Target, a death domain-containing protein from Amphimedon queenslandica: MFSSSTPPSPLDSSPREDLWAEWLEPLTKWQTFGLFLPGIKQKDIDKIEEDKTGVESRKMGLWTKWTGVYPPGTWTDVISALKRLKENALAADIEERLRKGKVFEIKSETLKGGRIIGAT

Starting antibody Fv: VH: EVQLVESGGGLVKPGGSLRLSCAASGFIVKDAVMNWVRQAPGKGLEWVGRIAKADSDDPTDYAAPVKGRFTISRDDSKNTLYLQMNSLKSEDTAVYYCTTLNYNFFSFSLFNYWGQGTLVTVSS VL: QSVLTQPPSVSGAPGQRVTISCTGSSSDIAGLLRIYWYQQLPGTAPKLIIYGRKTRFSGVPDRFSASKSGPSASLAITGLQAEDEADYYCQSYDMDDDFLQVFGTGTKVTVL

This is the structural model for those sequences.
């Protein structure tokens, strides 16, 4: 039988809502960034622009849409999209945070808002 | 403990219909992307289709060989996924699995489970 | 349409290393960032063993590893054991066709 689990690579993990908001705060060109994420189409960008106002709300709309797209999105996808957008300094900052394991740090409010698996 | 249990397989004549069920426990089906995957006897795995989470605008997607003949649905009150198979052909003979592959933000890992499979035989 | 091609079979003696290739039919397999590897023991459902670039799924021993080089992905099993005898599948998505799932053709691993 297989032994106990090990933590996933940070790059293979999906962006948690609070980290997406915090780590992508400097990003303003969210439309082109979104189009570089696998599974996001122009129609999604248009709907977010129609439904939300302001860059921060629109980036969170992007997170909501993208984390529901199949297959699950990952930090690797975010880094690739930022590099295609020429946001190399931001990509490097996020890569450093991932290398240091910051994705595994959890704020207490985030834990309390989490979904309970097995409630059926 | 997460479980997926398929049922409803059996023998059916070409042109017939069959509905498979996948009863889930240990998680809420409507909050997950769910898939059907089949395996013809002695052959490899073949994706059949998927249904998006209930709060998603994404369409239900199907593999080309079954599009228009198969329909995936779920019943939230029973926490059960369904595969309605119409106009069955001999090449639809396979073990059918329900499976899920979703990210769990609290375990920082993929949520991947498979049922045991249910055999569908299409034969005259 | 994307096809993921694997060798039909590979074999090795106990303790040896075997590798299983997974090659896309198009030049875009190098852009398939989401490669998944499944083990299917005889008479059982598949189970996920590796995902992402090289992340082992819960409980998978470190003698299983994966890599990607150009248009190909590979699964390696070192220290081959009798219980590793199974069918192995890679799986990815057709990025040009609404992310439809694509399974590899499958590889039977035989332990000699």
């Amino acid at each position: 039988m297989f032994s106990s689990s090990t933590p996933p690579s940070p790059l293979d993990s999906s962006p948690r809502e609070d980290l997406w908001a915090e780590w992508l705060e400097p990003l303003t060109k969210w439309q082109t960034f979104g189009l570089f994420l696998p599974g996001i189409k122009q129609k999604d960008i248009d709907k977010i622009e129609e439904d939300k106002t302001g860059v921060e709300s629109r980036k969170m709309g992007l997170w909501t849409k993208w984390t529901g797209v199949y297959p699950p999105g990952t930090w690797t996808d975010v880094i690739s999209a930022l590099k295609r957008l020429k946001e190399n300094a931001l990509a490097a900052d996020i890569e450093e945070r991932l290398r240091k394991g910051k994705v595994f740090e959890i704020k207490s409010e985030t834990l309390k808002g989490g979904r309970i698996i097995g409630a059926t | 403990e997460v479980q997926l249990v398929e049922s409803g397989g059996g023998l059916v004549k070409p042109g017939g219909s069959l509905r498979l069920s996948c009863a889930a426990s240990g998680f809420i089906v409507k909050d997950a992307v769910m898939n059907w995957v089949r395996q013809a006897p002695g052959k490899g795995l073949e994706w059949v289709g998927r249904i998006a989470k209930a709060d998603s605008d994404d369409p239900t997607d199907y593999a080309a060989p079954v599009k228009g003949r198969f329909t995936i649905s779920r019943d939230d009150s029973k926490n059960t996924l369904y595969l309605q198979m119409n106009s069955l052909k001999s090449e639809d003979t396979a073990v059918y699995y329900c499976t899920t592959l979703n990210y769990n933000f609290f375990s920082f890992s993929l949520f991947n489970y498979w049922g045991q499979g249910t055999l569908v035989t299409v034969s005259s | 349409q994307s096809v993921l091609t694997q060798p039909p079979s590979v074999s090795g003696a106990p303790g040896q290393r075997v590798t299983i290739s997974c090659t896309g039919s198009s030049s875009d397999i190098a852009g398939l960032l989401r490669i998944y590897w499944y083990q299917q023991l005889p008479g059982t459902a598949p189970k996920l063993i590796i995902y992402g670039r090289k992340t082992r799924f819960s409980g998978v021993p470190d003698r299983f590893s994966a890599s990607k080089s150009g248009p190909s992905a590979s699964l390696a099993i070192t220290g081959l054991q009798a219980e590793d005898e199974a069918d192995y599948y890679c799986q990815s998505y057709d990025m040009d066709d609404d992310f439809l799932q694509v399974f590899g053709t499958g590889t039977k691993v035989t332990v000699l």

The site on the target combines a loop-rich N-terminal stretch, from S4 to R16, with a helix carrying W63, K65 and V69 that leads into the Y70, P71, P72 loop. Target T74, T76 and D77 follow that loop, and P38, G39 and K41 form another part of the surface. Binder residues are always marked heavy or light, and numbering is sequential along each chain. All structures and binding effects here are computed, and none is measured. The starting design, which is the initial baseline, cannot be placed reliably on the target.

Heavy F105L/light Y36V replaces aromatic residues in CDR-H3 and CDR-L1, whose contacts are unknown at this point. The candidate comes out behind in the prediction and is dropped. Its placement is also uncertain, so no contact explains the result, and neither substitution can be singled out.

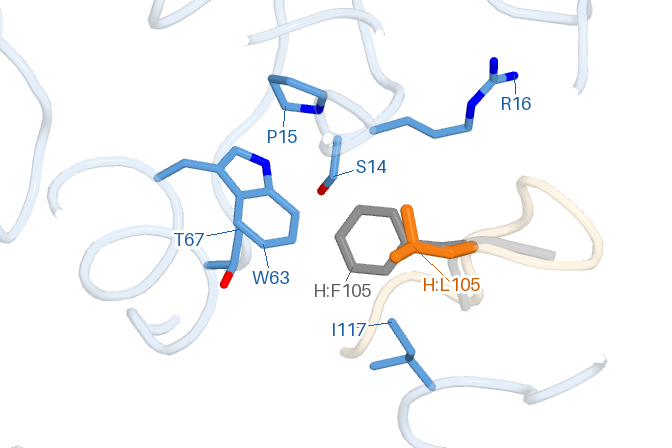
Heavy F105L near target S14, P15, R16 and W63, with the old side chain gray, the new one orange and target residues blue. In every panel, a dashed line is a polar contact in that particular model; the text counts only contacts that most of the models share.

Light F99V shrinks a CDR-L3 residue that has no established partner. Computed binding goes up, and this becomes the baseline. A pose now emerges, with light V99 at the fringe of target Y70 and P71. Since the valine touches so little, the benefit may come from removing a bulky ring that hindered docking.

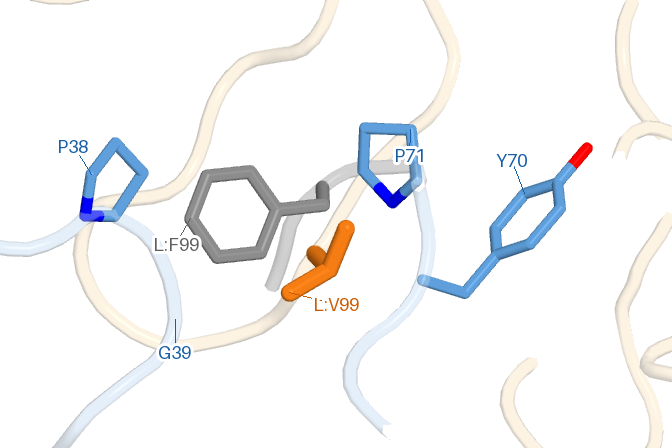
Light F99V with target P38, G39, Y70 and P71.

Heavy V33A trims a CDR-H1 side chain that rests against target Y70. The predicted effect is negative, so valine stays. With alanine the pose becomes uncertain again, suggesting that the branched side chain helps seat the antibody on this loop.

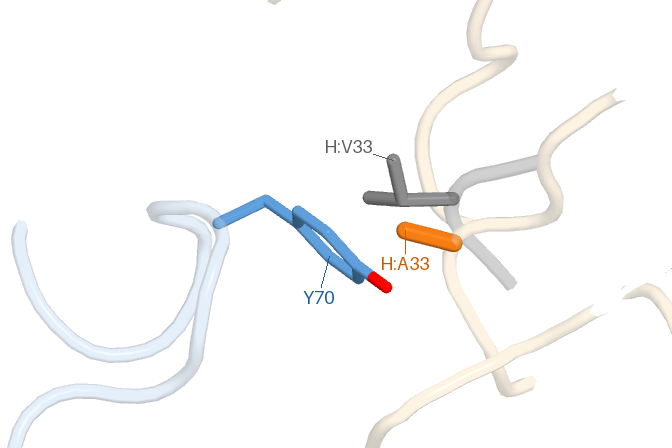
Heavy V33A beside target Y70.

Heavy Y103W enlarges a CDR-H3 ring lying against target S13, S14 and P72. The candidate ranks higher and takes over as the baseline. Tryptophan keeps those partners and reaches target P8, so its broader face probably spans the N-terminal stretch and the proline loop better. Nearby, heavy F108 trades target I106 for P8 and S13, and heavy F106 leaves target L111.

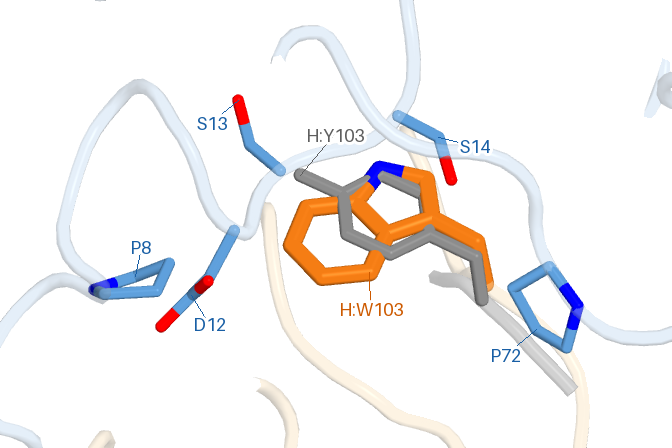
Heavy Y103W among target P8, S13, S14 and P72.

Light M95T shortens a CDR-L3 residue that contacts target P38. Computed binding is essentially unchanged, and the baseline keeps methionine. Threonine finds no lasting partner, while light D98 gains a hydrogen bond to the backbone of target G39. The loss and gain may offset each other.

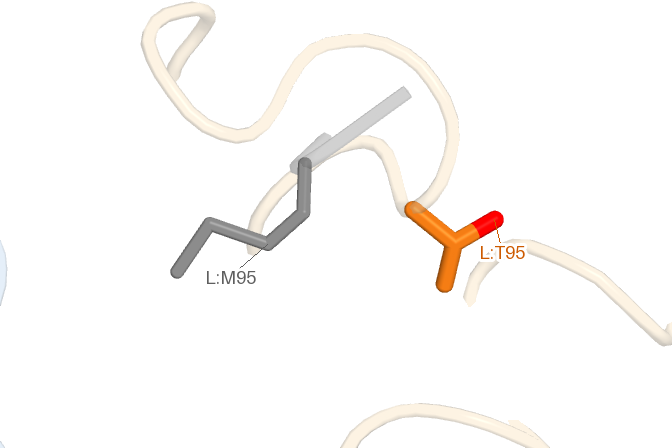
Light M95T, with the old binder laid onto the new pose and no target residue near enough to draw.

Heavy F105Y/light T55S alters a phenylalanine touching target S14, P15, R16 and W63, and a CDR-L2 threonine that lies against target P8 and D12 and hydrogen bonds to the latter. The pair is expected to help and is carried forward. Heavy Y105 sits against target S14, W63 and T67. Light S55 retains the threonine's contacts, adds a hydrogen bond to the target S9 backbone, and bonds to D12 through its own backbone. The smaller serine may let CDR-L2 settle closer, although the credit cannot be divided between the substitutions.

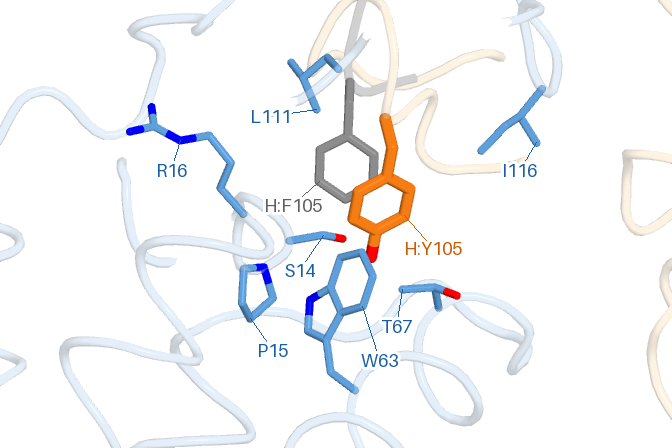
Heavy F105Y with target S14, P15, R16, W63 and T67.

Light R53Y changes a CDR-L2 residue whose backbone hydrogen bonds to target D12. Computed binding goes down, and arginine is retained. The backbone bond survives, but heavy D57 loses its salt bridge to target K43, and heavy Y105 moves from target W63 toward P15 and R16. Removing a positive charge beside the acidic target D12 is a plausible cause.

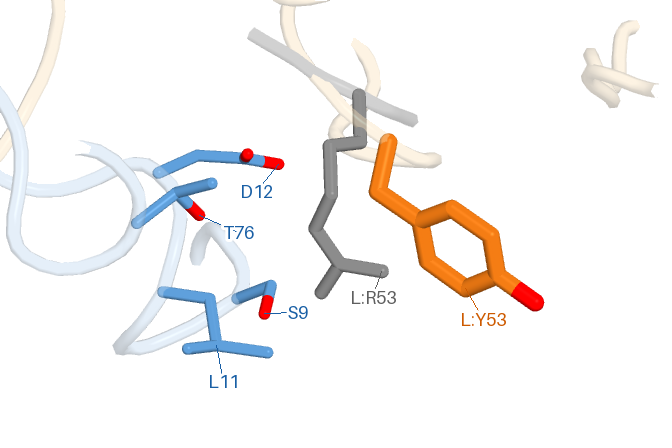
Light R53Y near target S9, L11, D12 and T76.

Heavy D31M/D58Y/N102R with light K54R involves several loops. In the baseline, heavy D31 grazes target I117 and heavy N102 rests on it. Heavy D58 forms a salt bridge with target K65 while lying near the like-charged D44, and the light K54 backbone bonds to target D12. The candidate comes out far behind in the prediction and is discarded. The pose shifts, heavy M31 and Y58 have no stable partners, and heavy R102 and light R54 only brush target P72 and D12, respectively. Heavy D57 also loses its salt bridges to target K43 and K65. Lost charge pairing probably contributes, but no single substitution is isolated.

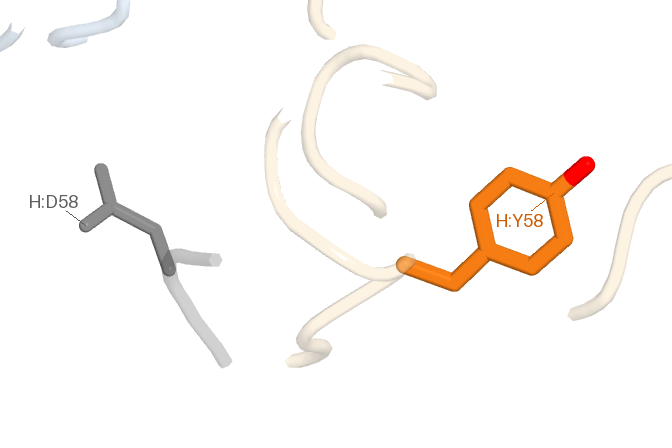
Heavy D58Y, with the old binder superposed on the new pose and no target residue within drawing range.

Heavy L110V/light R56T changes a CDR-H3 leucine at the edge of target P72 and a CDR-L2 arginine that hydrogen bonds to target T6. The predicted effect is strongly negative, leaving the baseline as it is. Heavy V110 still skims target P72, while light T56 contacts target T6 and P8 and pairs backbone to backbone with T6. However, the pose moves, and heavy V33, N35 and R50 all lose target Y70. The local gains seem too small to repay that loss.

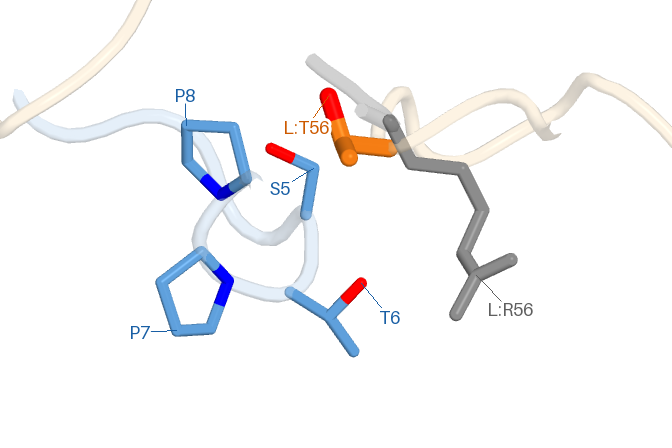
Light R56T alongside target S5, T6, P7 and P8.

Heavy F108N with light R34N/Y93F/M95T reworks CDR-H3, CDR-L1 and CDR-L3. Beforehand, heavy F108 contacts target R16 and I106. Light R34 touches target P71, bonds to the P72 backbone and forms a salt bridge with D77. Light Y93 lies against target Y70 and P71, with a hydrogen bond to Y70, and light M95 touches target P38. The candidate comes out ahead in the prediction, and the whole set enters the baseline.

Light N34 now hydrogen bonds to target T74 and D77, and light F93 stays against target Y70. Light T95 contacts target P38 and Y70 and bonds through its backbone to K41. Heavy N108 has no persistent contact, and heavy V33 moves from target Y70 to P71, while heavy N35 and R50 also release Y70. The light chain may now fit this loop better. Light M95T was neutral alone, so the gain presumably needs the other substitutions or their combination.

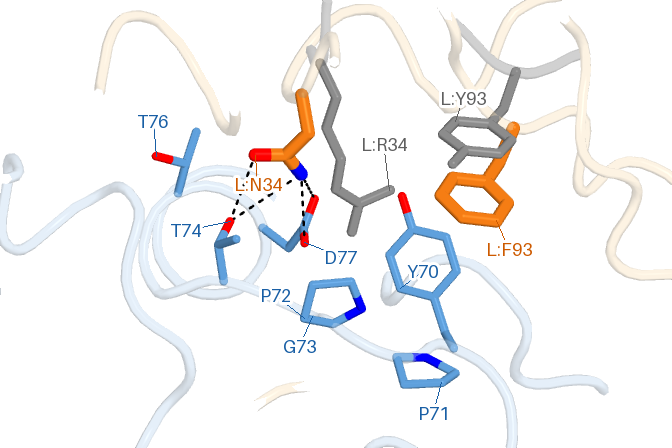
Light R34N/Y93F with target Y70, P71, P72, T74 and D77.

Light L33V/F93L changes a CDR-L1 leucine loosely touching target T76, D77 and S80, along with the ring that meets target Y70. The pair is expected to hurt and is not kept. Light V33 remains peripheral, light L93 only grazes target P71, and heavy W103 and L110 both lose target P72. Loss of aromatic packing against target Y70 is the likelier cause, though the substitutions are not tested separately.

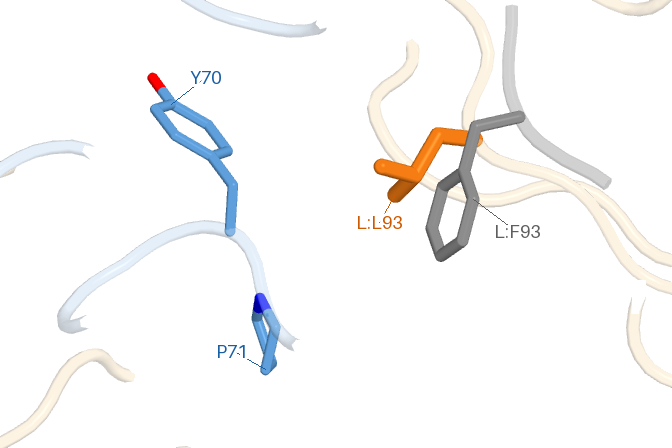
Light F93L beside target Y70 and P71.

Light R56T, now on its own, replaces an arginine that only skims target T6 in this baseline. The candidate ranks lower, so arginine remains. Threonine again pairs with the target T6 backbone, while heavy L101 loses target P72 and light N34 loses target T74. In both candidates with this substitution, a closer hold near the N-terminus accompanies losses around the proline loop, which suggests a trade-off between them.

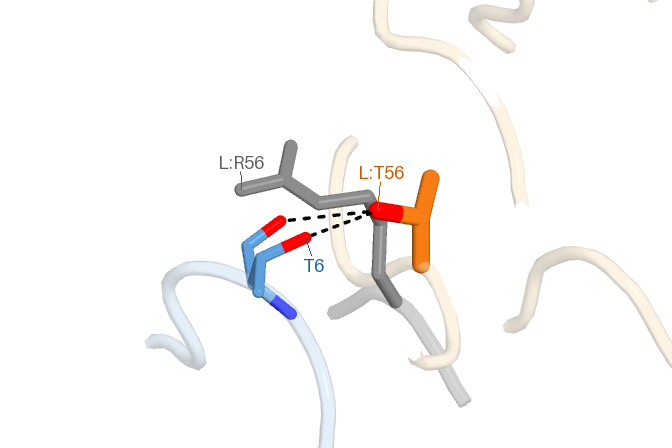
Light R56T next to target T6.

Heavy Y105Q/F106Q with light Y36F/Y51R alters aromatic residues on both chains. Heavy Y105 contacts target S14, P15, R16 and W63, and heavy F106 contacts target I116. Light Y36 rests on target P72, and the framework residue light Y51 on target D12. Computed binding goes down sharply, and the set is rejected. In a different pose, heavy Q105 makes only glancing contacts and heavy Q106 has no stable partner. Light F36 meets target P71, and light R51 bonds to the target P72 backbone. Flexible, polar glutamines probably cannot replace the broad ring surfaces, but the light substitutions may matter as much.

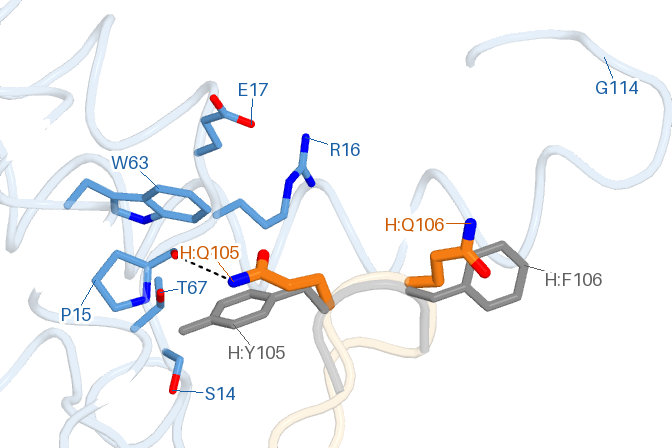
Heavy Y105Q/F106Q near target S14, P15, R16, E17 and W63.

Heavy R50I/light V99N replaces a CDR-H2 arginine that currently lacks a consistent partner and the valine bordering target G39, V69 and Y70. The candidate ranks far lower and is set aside. The pose shifts, with heavy I50 against target Y70 and light N99 making no lasting contact. Heavy V33, heavy L110 and light N34 lose their packing against target P71, P72 and T74, respectively. Either the new hydrophobic contact or the more polar light residue could be drawing the antibody out of position.

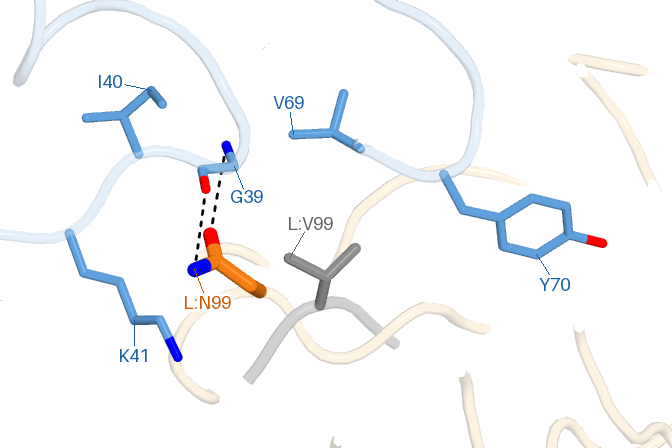
Light V99N with target G39, K41, V69 and Y70.

The best design carries heavy Y103W/F105Y/F108N and light R34N/T55S/Y93F/M95T/F99V. It comes out far ahead of the start in the prediction and has a confidently modelled interface.

Its sequence: VH: EVQLVESGGGLVKPGGSLRLSCAASGFIVKDAVMNWVRQAPGKGLEWVGRIAKADSDDPTDYAAPVKGRFTISRDDSKNTLYLQMNSLKSEDTAVYYCTTLNWNYFSNSLFNYWGQGTLVTVSS VL: QSVLTQPPSVSGAPGQRVTISCTGSSSDIAGLLNIYWYQQLPGTAPKLIIYGRKSRFSGVPDRFSASKSGPSASLAITGLQAEDEADYYCQSFDTDDDVLQVFGTGTKVTVL

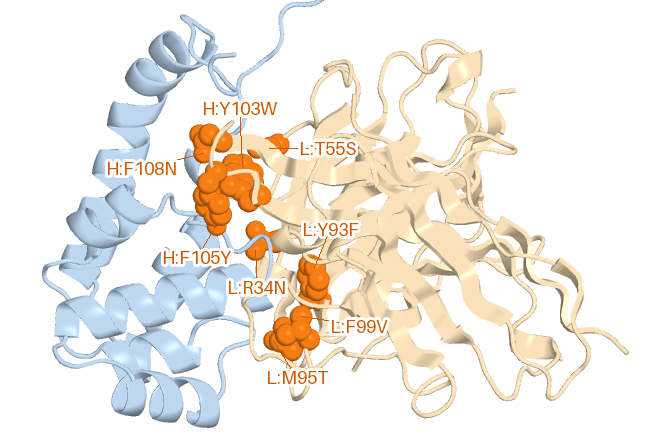
The whole final complex, with the target pale blue, the binder pale orange and side chains that differ from the start as orange spheres.

The predictions favor a binder that holds the target's proline loop and N-terminal stretch together. Target Y70, P71 and P72 take hydrophobic and aromatic partners: heavy V33, L101, W103 and L110, and light Y36 and F93. Heavy W103 also reaches target S13 and S14, while the rings of heavy Y105 and F106 cover target S14 to R16, W63 and I116. Single substitutions support valine over alanine at heavy 33, tryptophan over tyrosine at heavy 103, and valine over phenylalanine at light 99.

Around this core, the favored contacts are polar. Target D12 is held by light R53, light S55 and the CDR-L2 backbone. Light N34 offers an amide to target T74 and D77, acidic heavy D57 and D58 pair with target K65, and the CDR-L3 backbone meets target K41.

The predictions argue against tyrosine at light 53 and threonine at light 56. With less certainty, because the substitutions come in groups, they also disfavor losing the rings at heavy 105, heavy 106 and light 93, removing the acid at heavy 58, and combining heavy I50 with light N99. A new local contact is best judged by what the rest of the interface gives up for it.